The target was a DUF2267 domain-containing protein from the Bacteroidota/Chlorobiota group.

Target sequence (residues cited without a prefix): MKRDNNFENFAHEAQQYFDHLAGDLEHPQEKVRVIKVWKAVLHSIRDRIHFGEAFQFMQPLPTILKGMYAENWEYLEQPKYDYKTLEEMKTQVKQLQNELGEDEFPWKKSTEEIIAITLLSLRNYLPENKLSKIKNQLPKEIQQYL

Starting antibody Fv (heavy chain H:, light chain L:, each numbered sequentially): VH: QVQLQESGPGLVKPSETLSLTCTVSGFIVDFNTWHWVRQAPGKGLEWLGVIYPSEATKYNTPFTSRLTISVDTSKNQFSLKLSSVTAADTAVYYCARLLLLSFDHWGQGTLVTVSS VL: EIVLTQSPDFQSVTPKEKVTITCRASQSILIFLHWYQQKPDQSPKLLIKHASQLLSGIPSRFSGSGSGTDFTLTINSLEAEDAATYYCQQSLSRPLTFGQGTKLEIK

Here is the predicted structure of the unmutated complex.
């Protein structure tokens, strides 16, 4: 079902997405924190892959999620991050959470599970076969979530 | 609240095309995917395929040559067509919503029998 | 394709007993395993998502555990209304797959 392009419809779409994601992370009362960790995961990927692929990744996202994905995005000829392993990626995600003002919080899910749930939740917009160029730039362990 | 209802012929002849429609009610912002799952009598559940909000599709491997899933946004419906059916395609067919990672809403199911 | 193998296939159970159903995945699926209940002539009903997260409205006698390849659904003190077939389902990889089912009957 298509919606009219107005602010309330964009807001509803984003609110529903984050309500469901917060539930899947077992923190339904912590939507503000869930938005921050979503940004941390997405920015860790946006800034690890080449700009063209990062731009294509954004295109099918809901309008508000595009804005959150694009927040503070700096154009660079080479990716800002160069992590190779899942452990390095987890460290980068934690650093980004800290930069967003998220102190240590007792998440029910591990950082890998949070990354996985967040990425798998986006398959509703990004069919697996459209992500092949992005997968090869990311740690092997998280490629299965794309 | 989302509700799903399958409809279509309950009897299909061998070699013909099985055609079903799922009517979705409860108008919602749709960021989920819509699926078909079937269950042969006395057997388990078998995932058939999915249609995405973009109208892209993905089908389970055995069905890639015979299955078509489509959407009609004007009627708030999505559909299943399975060509060249045999008795092995006799099953209850469910439409279902995948809410992020799990199936939270199912239609009531409709039995389709493939018989001469 | 990820194969899910449930055990047992069938169990006859006395009310108020504890029931344990297992689901084994052919490769790690982390926590992306979900449990459904299907009563005769009804559609499946989601009970547990992400291995252990009980859905709102599902009785607390149901619980789930596990990660990786080995998962368990537990019914503490079976009720007569719990007679049904139970399915596990994984959501990590397409095609989405279900276990073959475990049928519970009341003695």
């Amino acid at each position: 079902m298509k919606r009219d392009n107005n602010f309330e419809n964009f807001a509803h779409e984003a609110q529903q997405y984050f309500d469901h994601l917060a539930g899947d992370l077992e923190h339904p009362q912590e939507k503000v924190r869930v938005i921050k960790v979503w940004k941390a995961v997405l920015h860790s990927i946006r800034d690890r892959i080449h700009f063209g692929e990062a731009f294509q990744f954004m295109q099918p996202l809901p309008t508000i999620l595009k804005g959150m994905y694009a927040e503070n995005w700096e154009y660079l000829e080479q990716p800002k991050y160069d992590y190779k392993t899942l452990e390095e990626m987890k460290t980068q995600v934690k650093q980004l959470q800290n930069e967003l003002g998220e102190d240590e919080f007792p998440w029910k899910k591990s950082t890998e599970e949070i990354i996985a749930i967040t990425l798998l939740s986006l398959r509703n917009y990004l069919p697996e076969n459209k992500l092949s160029k992005i997968k090869n730039q990311l740690p092997k362990e998280i490629q299965q979530y794309l | 609240q989302v509700q799903l209802q399958e409809s279509g012929p309950g009897l299909v002849k061998p070699s013909e095309t099985l055609s079903l429609t799922c009517t979705v009610s409860g108008f919602i912002v749709d960021f989920n995917t819509w699926h078909w799952v079937r269950q042969a009598p006395g057997k388990g559940l078998e995932w058939l395929g999915v249609i995405y909000p973009s109208e892209a599709t993905k089908y389970n491997t055995p069905f890639t040559s015979r299955l078509t899933i489509s959407v009609d946004t004007s009627k708030n419906q999505f559909s299943l067509k399975l060509s060249s059916v045999t008795a092995a395609d006799t099953a209850v067919y469910y439409c279902a919503r995948l809410l992020l990672l799990s199936f939270d809403h199912w239609g009531q199911g409709t039995l389709v029998t493939v018989s001469s | 394709e990820i194969v899910l193998t449930q055990s047992p296939d069938f169990q006859s159970v006395t009310p108020k007993e504890k029931v344990t159903i297992t689901c084994r995945a052919s490769q790690s699926i982390l926590i992306f395993l979900h449990w459904y209940q299907q009563k005769p002539d009804q559609s499946p009903k989601l009970l547990i998502k992400h291995a252990s997260q009980l859905l709102s409205g599902i009785p607390s006698r149901f619980s789930g555990s596990g990660s990786g390849t080995d998962f368990t659904l537990t019914i503490n003190s079976l009720e007569a209304e719990d007679a049904a077939t139970y399915y596990c389902q994984q959501s990590l990889s397409r095609p989405l797959t279900f276990g073959q089912g475990t049928k519970l009957e009341i003695k």

All structures and binding effects described here were computed, and none was measured.

## Variant 1: H:Phe27→Asp

In silico, H:Phe27→Asp sharply lowered affinity relative to the starting design, which served as the template. The phenylalanine, in CDR-H1, had made no consistent contact with the target, and the aspartate variant could not be placed reliably. Lost contacts therefore did not explain the drop. The ring may have supported the loop's shape in a way that a small, charged side chain could not. The template was kept.

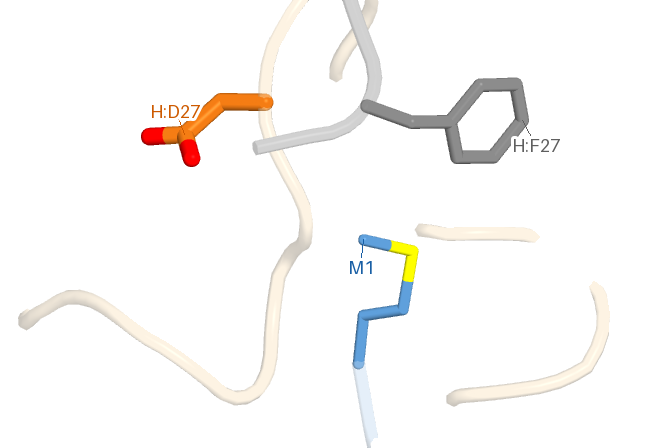
H:Phe27→Asp laid onto the template's pose near target Met1, with the old side chain in gray, the new one in orange and the target in blue. In every panel, a dashed line is a polar contact in that particular model; a bond that most other predictions lack is treated as absent in the text.

## Variant 2: L:Ile31→Asn

For L:Ile31→Asn, predicted binding was lower. In CDR-L1, the isoleucine had rested against target Lys109 and Glu113, whereas asparagine only grazed them. Both target residues have hydrocarbon stems beneath their charged tips, which probably suited a nonpolar neighbor. New contacts elsewhere, including a salt bridge from H:Lys58 to Glu128, did not make up the difference, and the swap was dropped.

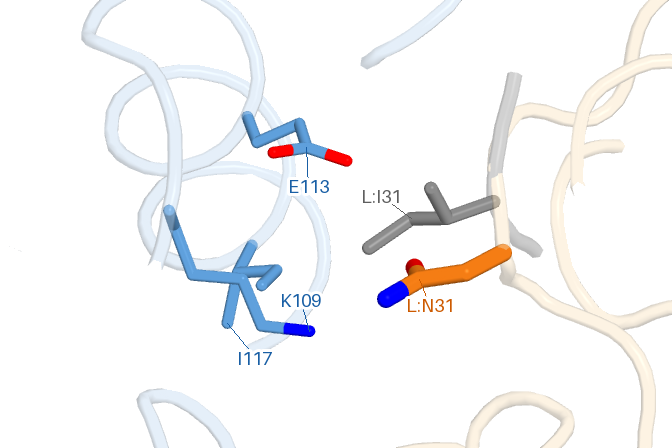
L:Ile31→Asn with target Lys109, Glu113 and Ile117.

## Variant 3: L:Gln53→Asn

For the L:Gln53→Asn variant, the modelled interface bound about as well as the template's. This CDR-L2 glutamine had touched Glu26 and hydrogen-bonded to the backbone of Gly23. Asparagine, one methylene shorter, kept the contact but lost the bond, suggesting that the bond contributed little. Glutamine stayed.

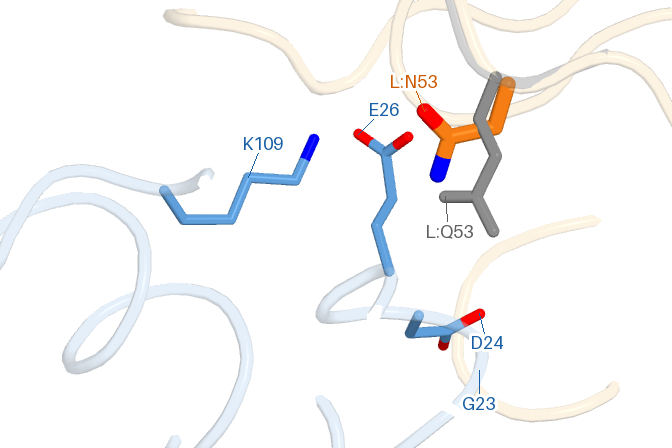
L:Gln53→Asn with target Gly23, Asp24, Glu26 and Lys109.

## Variant 4: H:Phe27→Leu

H:Phe27→Leu was predicted to leave the antibody less able to bind. Leucine brushed Gln16, where phenylalanine had lacked a regular partner, but L:Ile31 lost Lys109 and L:Leu92 lost Gln144. The penalty was milder than with aspartate, consistent with a loop that preferred a hydrophobic residue here, ideally a large ring. The template was unchanged.

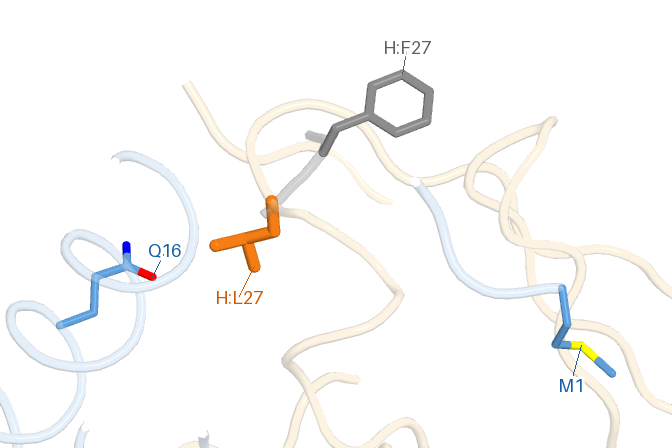
H:Phe27→Leu with target Met1 and Gln16.

## Variant 5: L:His50→Tyr

In silico, L:His50→Tyr raised affinity for the target. The CDR-L2 histidine had simply lain against Asp24. Tyrosine kept that contact, added a hydrogen bond to Asp24 and reached Ile117. Its longer, hydroxyl-tipped ring seemed to suit a spot where an acid sat beside a hydrophobic side chain. Elsewhere, H:Asp30 gained a backbone hydrogen bond to Glu13, and L:Leu30 lost Tyr145. This variant became the template.

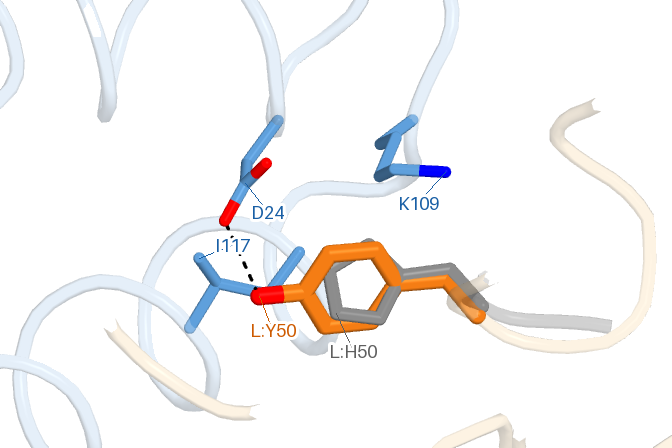
L:His50→Tyr with target Asp24, Lys109 and Ile117.

## Variant 6: H:Tyr52→His and L:Tyr50→Trp

For H:Tyr52→His with L:Tyr50→Trp, computed binding was much lower. In CDR-H2, tyrosine had sat against Asn124, while histidine only skimmed Arg123, Asn124 and Pro127. On the light chain, tryptophan preserved the hydrogen bond to Asp24 and the contacts with Asp24 and Ile117. Looser heavy-chain packing was one possible cause and the bulkier indole another, but neither swap was tested alone. Both were discarded.

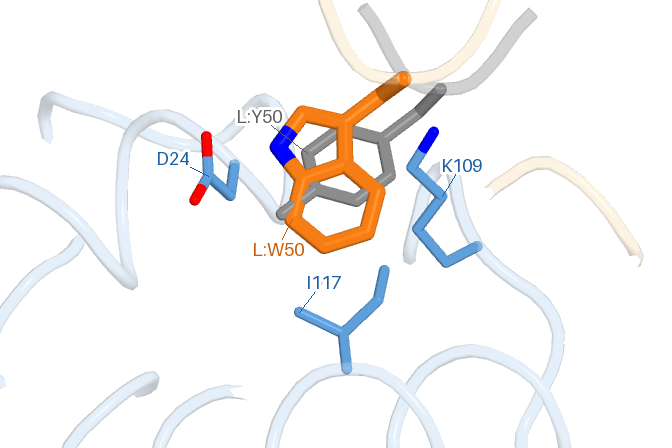
L:Tyr50→Trp with target Asp24, Lys109 and Ile117.

## Variant 7: H:Leu100→Gln

For the H:Leu100→Gln variant, the interface was predicted to bind far worse. In the template, this CDR-H3 leucine nestled against Tyr17, His20 and Asp24. With glutamine, no dependable binding arrangement emerged. A polar amide was probably a poor substitute against the two target rings, since burying it costs hydrogen bonds to water. Leucine was retained.

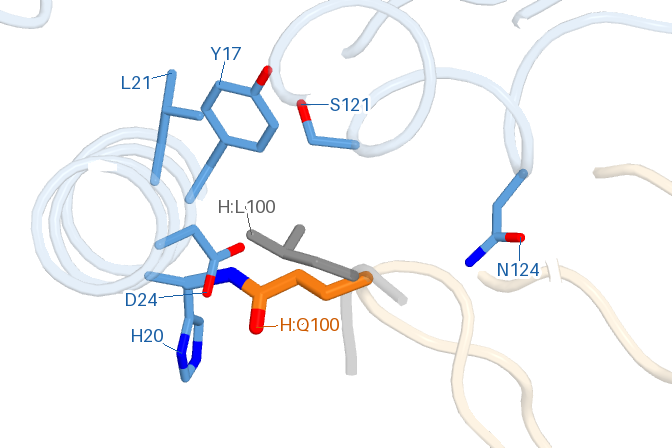
H:Leu100→Gln with target Tyr17, His20, Leu21, Asp24, Ser121 and Asn124.

## Variant 8: L:Phe32→Ile

L:Phe32→Ile left the antibody much less able to bind in the model. The CDR-L1 phenylalanine had spanned Ala116, Ile117 and Leu120, a hydrophobic patch on a target helix. Isoleucine reached only Leu120, and the antibody docked differently. Reduced coverage of the patch may have unsettled this template, which was kept without the swap.

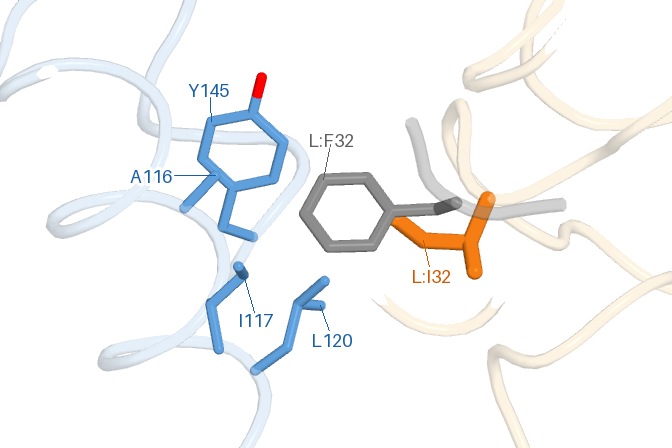
L:Phe32→Ile with target Ala116, Ile117, Leu120 and Tyr145.

## Variant 9: H:Phe31→Arg

In silico, H:Phe31→Arg greatly lowered affinity. From CDR-H1, phenylalanine had contacted Gln16, Tyr17, His20 and Tyr125 and made a backbone hydrogen bond to Asn124. Arginine made only glancing contact with Asn9, His12 and Gln16. Nearby, H:Phe27 lost the His12 contact it had in this template, and H:Asp30 lost its bond to Glu13. The largely aromatic site apparently had no good place for a long, charged side chain. The swap was rejected.

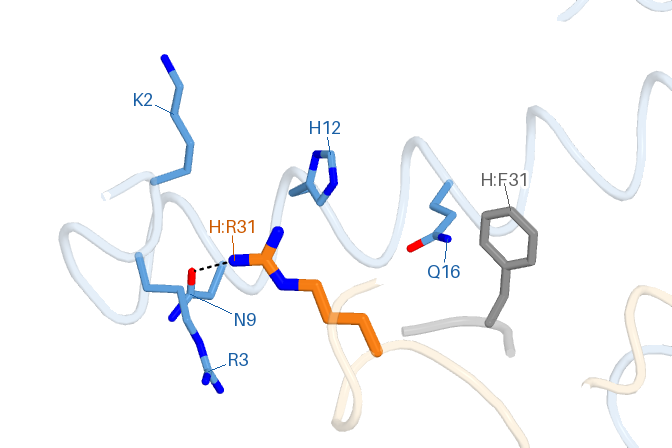
H:Phe31→Arg with target Lys2, Arg3, Asn9, His12 and Gln16, the template laid onto the new pose.

## Variant 10: L:Arg94→Leu

For L:Arg94→Leu, predicted binding was higher. The CDR-L3 arginine had held a positive charge close to target Arg123. Leucine formed no lasting target contact, so the gain most likely came from relieving that repulsion. The swap joined L:Tyr50 in the template.

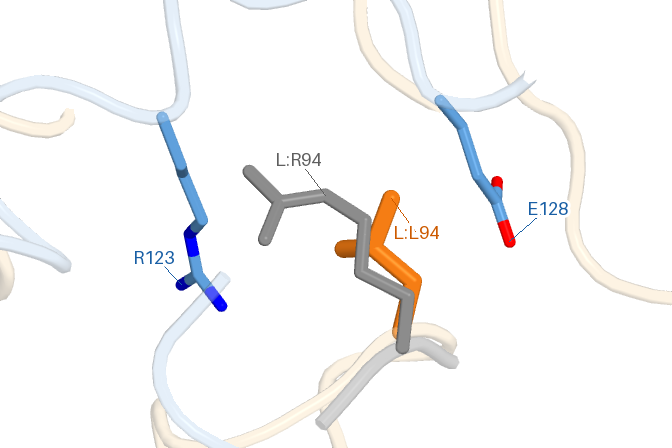
L:Arg94→Leu with target Arg123 and Glu128.

## Variant 11: L:Phe32→Ile and L:Tyr50→His

For the variant combining L:Phe32→Ile and L:Tyr50→His, the modelled interface bound far worse. Isoleucine lost Ile117 and scarcely reached Ala116 and Leu120. Histidine gave up Asp24 and Ile117 and hydrogen-bonded to Lys109 instead. The antibody shifted, and H:Phe27 and H:Val29 came away from Gln16. Removing both rings from Ile117 may have loosened the light chain's hold. Each swap had also been the poorer choice in an earlier single comparison, and the template stood.

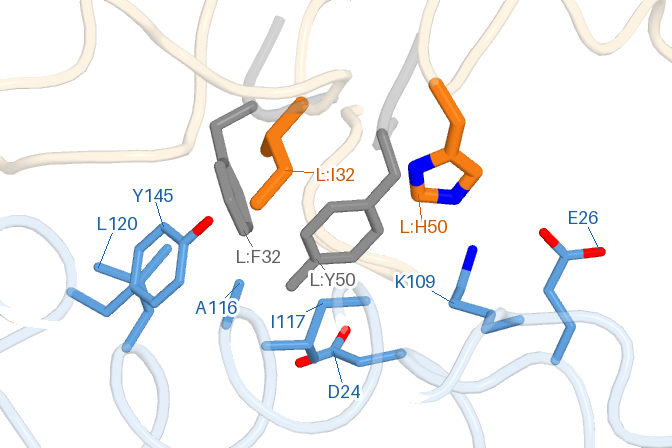
L:Tyr50→His and L:Phe32→Ile with target residues including Asp24, Lys109, Ala116, Ile117 and Leu120.

## Variant 12: H:Leu99→Phe

H:Leu99→Phe was predicted to leave the antibody far less able to bind. Both side chains at this CDR-H3 position leaned on His20, so the local contact did not explain the result. However, H:Phe27 lost His12 and Gln16, and H:Val29 lost Gln16. The larger ring may have nudged CDR-H1 off the helix. Leucine stayed.

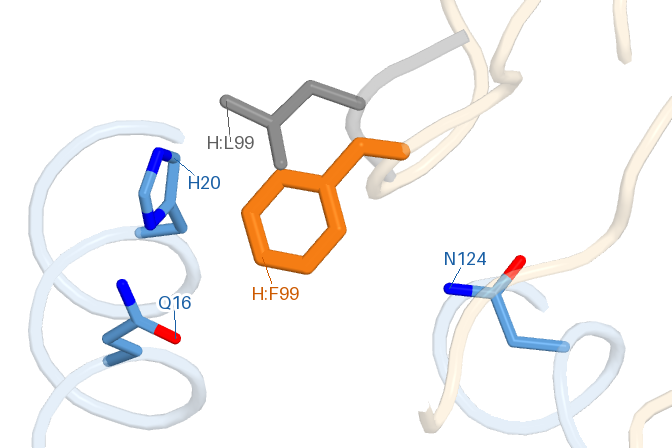
H:Leu99→Phe with target Gln16, His20 and Asn124.

## Variant 13: H:Lys58→Thr and L:Phe32→Ile

In silico, H:Lys58→Thr together with L:Phe32→Ile raised affinity. In CDR-H2, threonine gave up the lysine's salt bridge to Glu128 and found no regular partner. Isoleucine again kept Leu120 but lost Ala116 and Ile117, while L:Leu92 gained contact with Leu120.

These contacts did not readily explain the gain, particularly as both earlier variants carrying L:Ile32 had fared far worse. The effect of that swap seemed to depend on the surrounding sequence, and with H:Lys58→Thr untested alone, neither could be given the credit. Both entered the template.

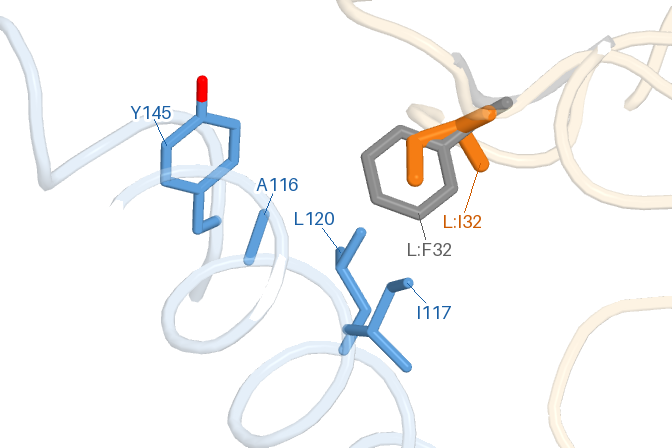
L:Phe32→Ile beside target Ala116, Ile117, Leu120 and Tyr145.

## Variant 14: L:Tyr50→Lys

For L:Tyr50→Lys, computed binding was much lower. Lysine formed a salt bridge with Asp24 but lost the tyrosine's snug fit against Asp24 and Ile117. The antibody moved, with H:Phe31 leaving Gln16 and meeting Ala14, Pro62 and Leu65. Charge pairing apparently could not replace the ring, perhaps because the adjacent L:Lys49 already paired with Asp24. Tyrosine was kept.

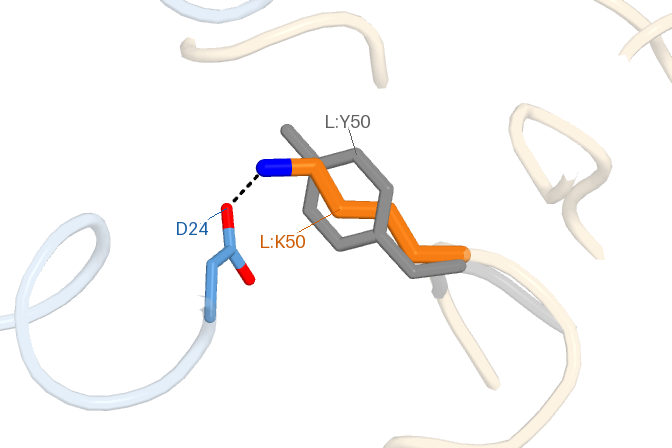
L:Tyr50→Lys with target Asp24, the template laid onto the new pose.

## Final design and target preferences

Variant 13 ranked highest, with predicted binding far better than that of the starting design and a confidently modelled interface. It carried H:Lys58→Thr, L:Phe32→Ile, L:His50→Tyr and L:Arg94→Leu.

Final sequence: VH: QVQLQESGPGLVKPSETLSLTCTVSGFIVDFNTWHWVRQAPGKGLEWLGVIYPSEATTYNTPFTSRLTISVDTSKNQFSLKLSSVTAADTAVYYCARLLLLSFDHWGQGTLVTVSS VL: EIVLTQSPDFQSVTPKEKVTITCRASQSILIILHWYQQKPDQSPKLLIKYASQLLSGIPSRFSGSGSGTDFTLTINSLEAEDAATYYCQQSLSLPLTFGQGTKLEIK

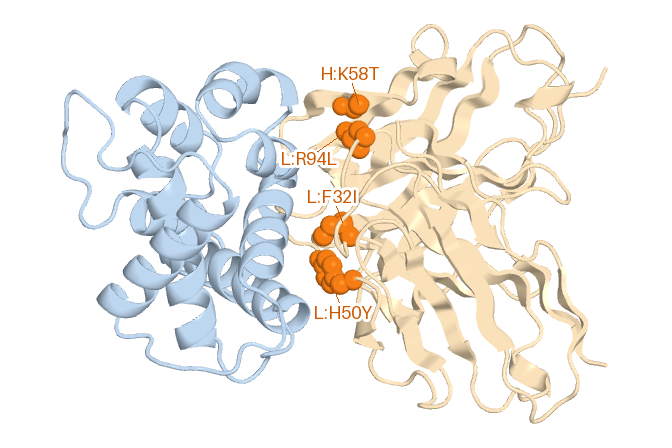
The whole final complex, with the target in pale blue, the antibody in pale orange and the side chains that differ from the start as orange spheres.

On the heavy chain, the predictions favored hydrophobic side chains of the right size along the target helix from His12 to His20: phenylalanine at H:27 and H:31, and leucine at H:99 and H:100. H:Thr33 and H:Tyr52 rested against Asn124, though neither was tested alone.

On the light chain, they favored tyrosine at L:50, able both to hydrogen-bond to Asp24 and to cover Ile117, beside the salt bridge from framework residue L:Lys49. They also preferred a nonpolar side chain at L:31 against Lys109 and Glu113, and an uncharged one at L:94 near Arg123. Target Leu120 was covered by H:Leu101, L:Leu92 and L:Ile32, although isoleucine at L:32 was favored only alongside H:Thr58.

The predictions argued against charge at H:27 or H:31, polar amides at H:100 or L:31, extra bulk at H:99, lysine in place of the ring at L:50, and a positive charge facing Arg123.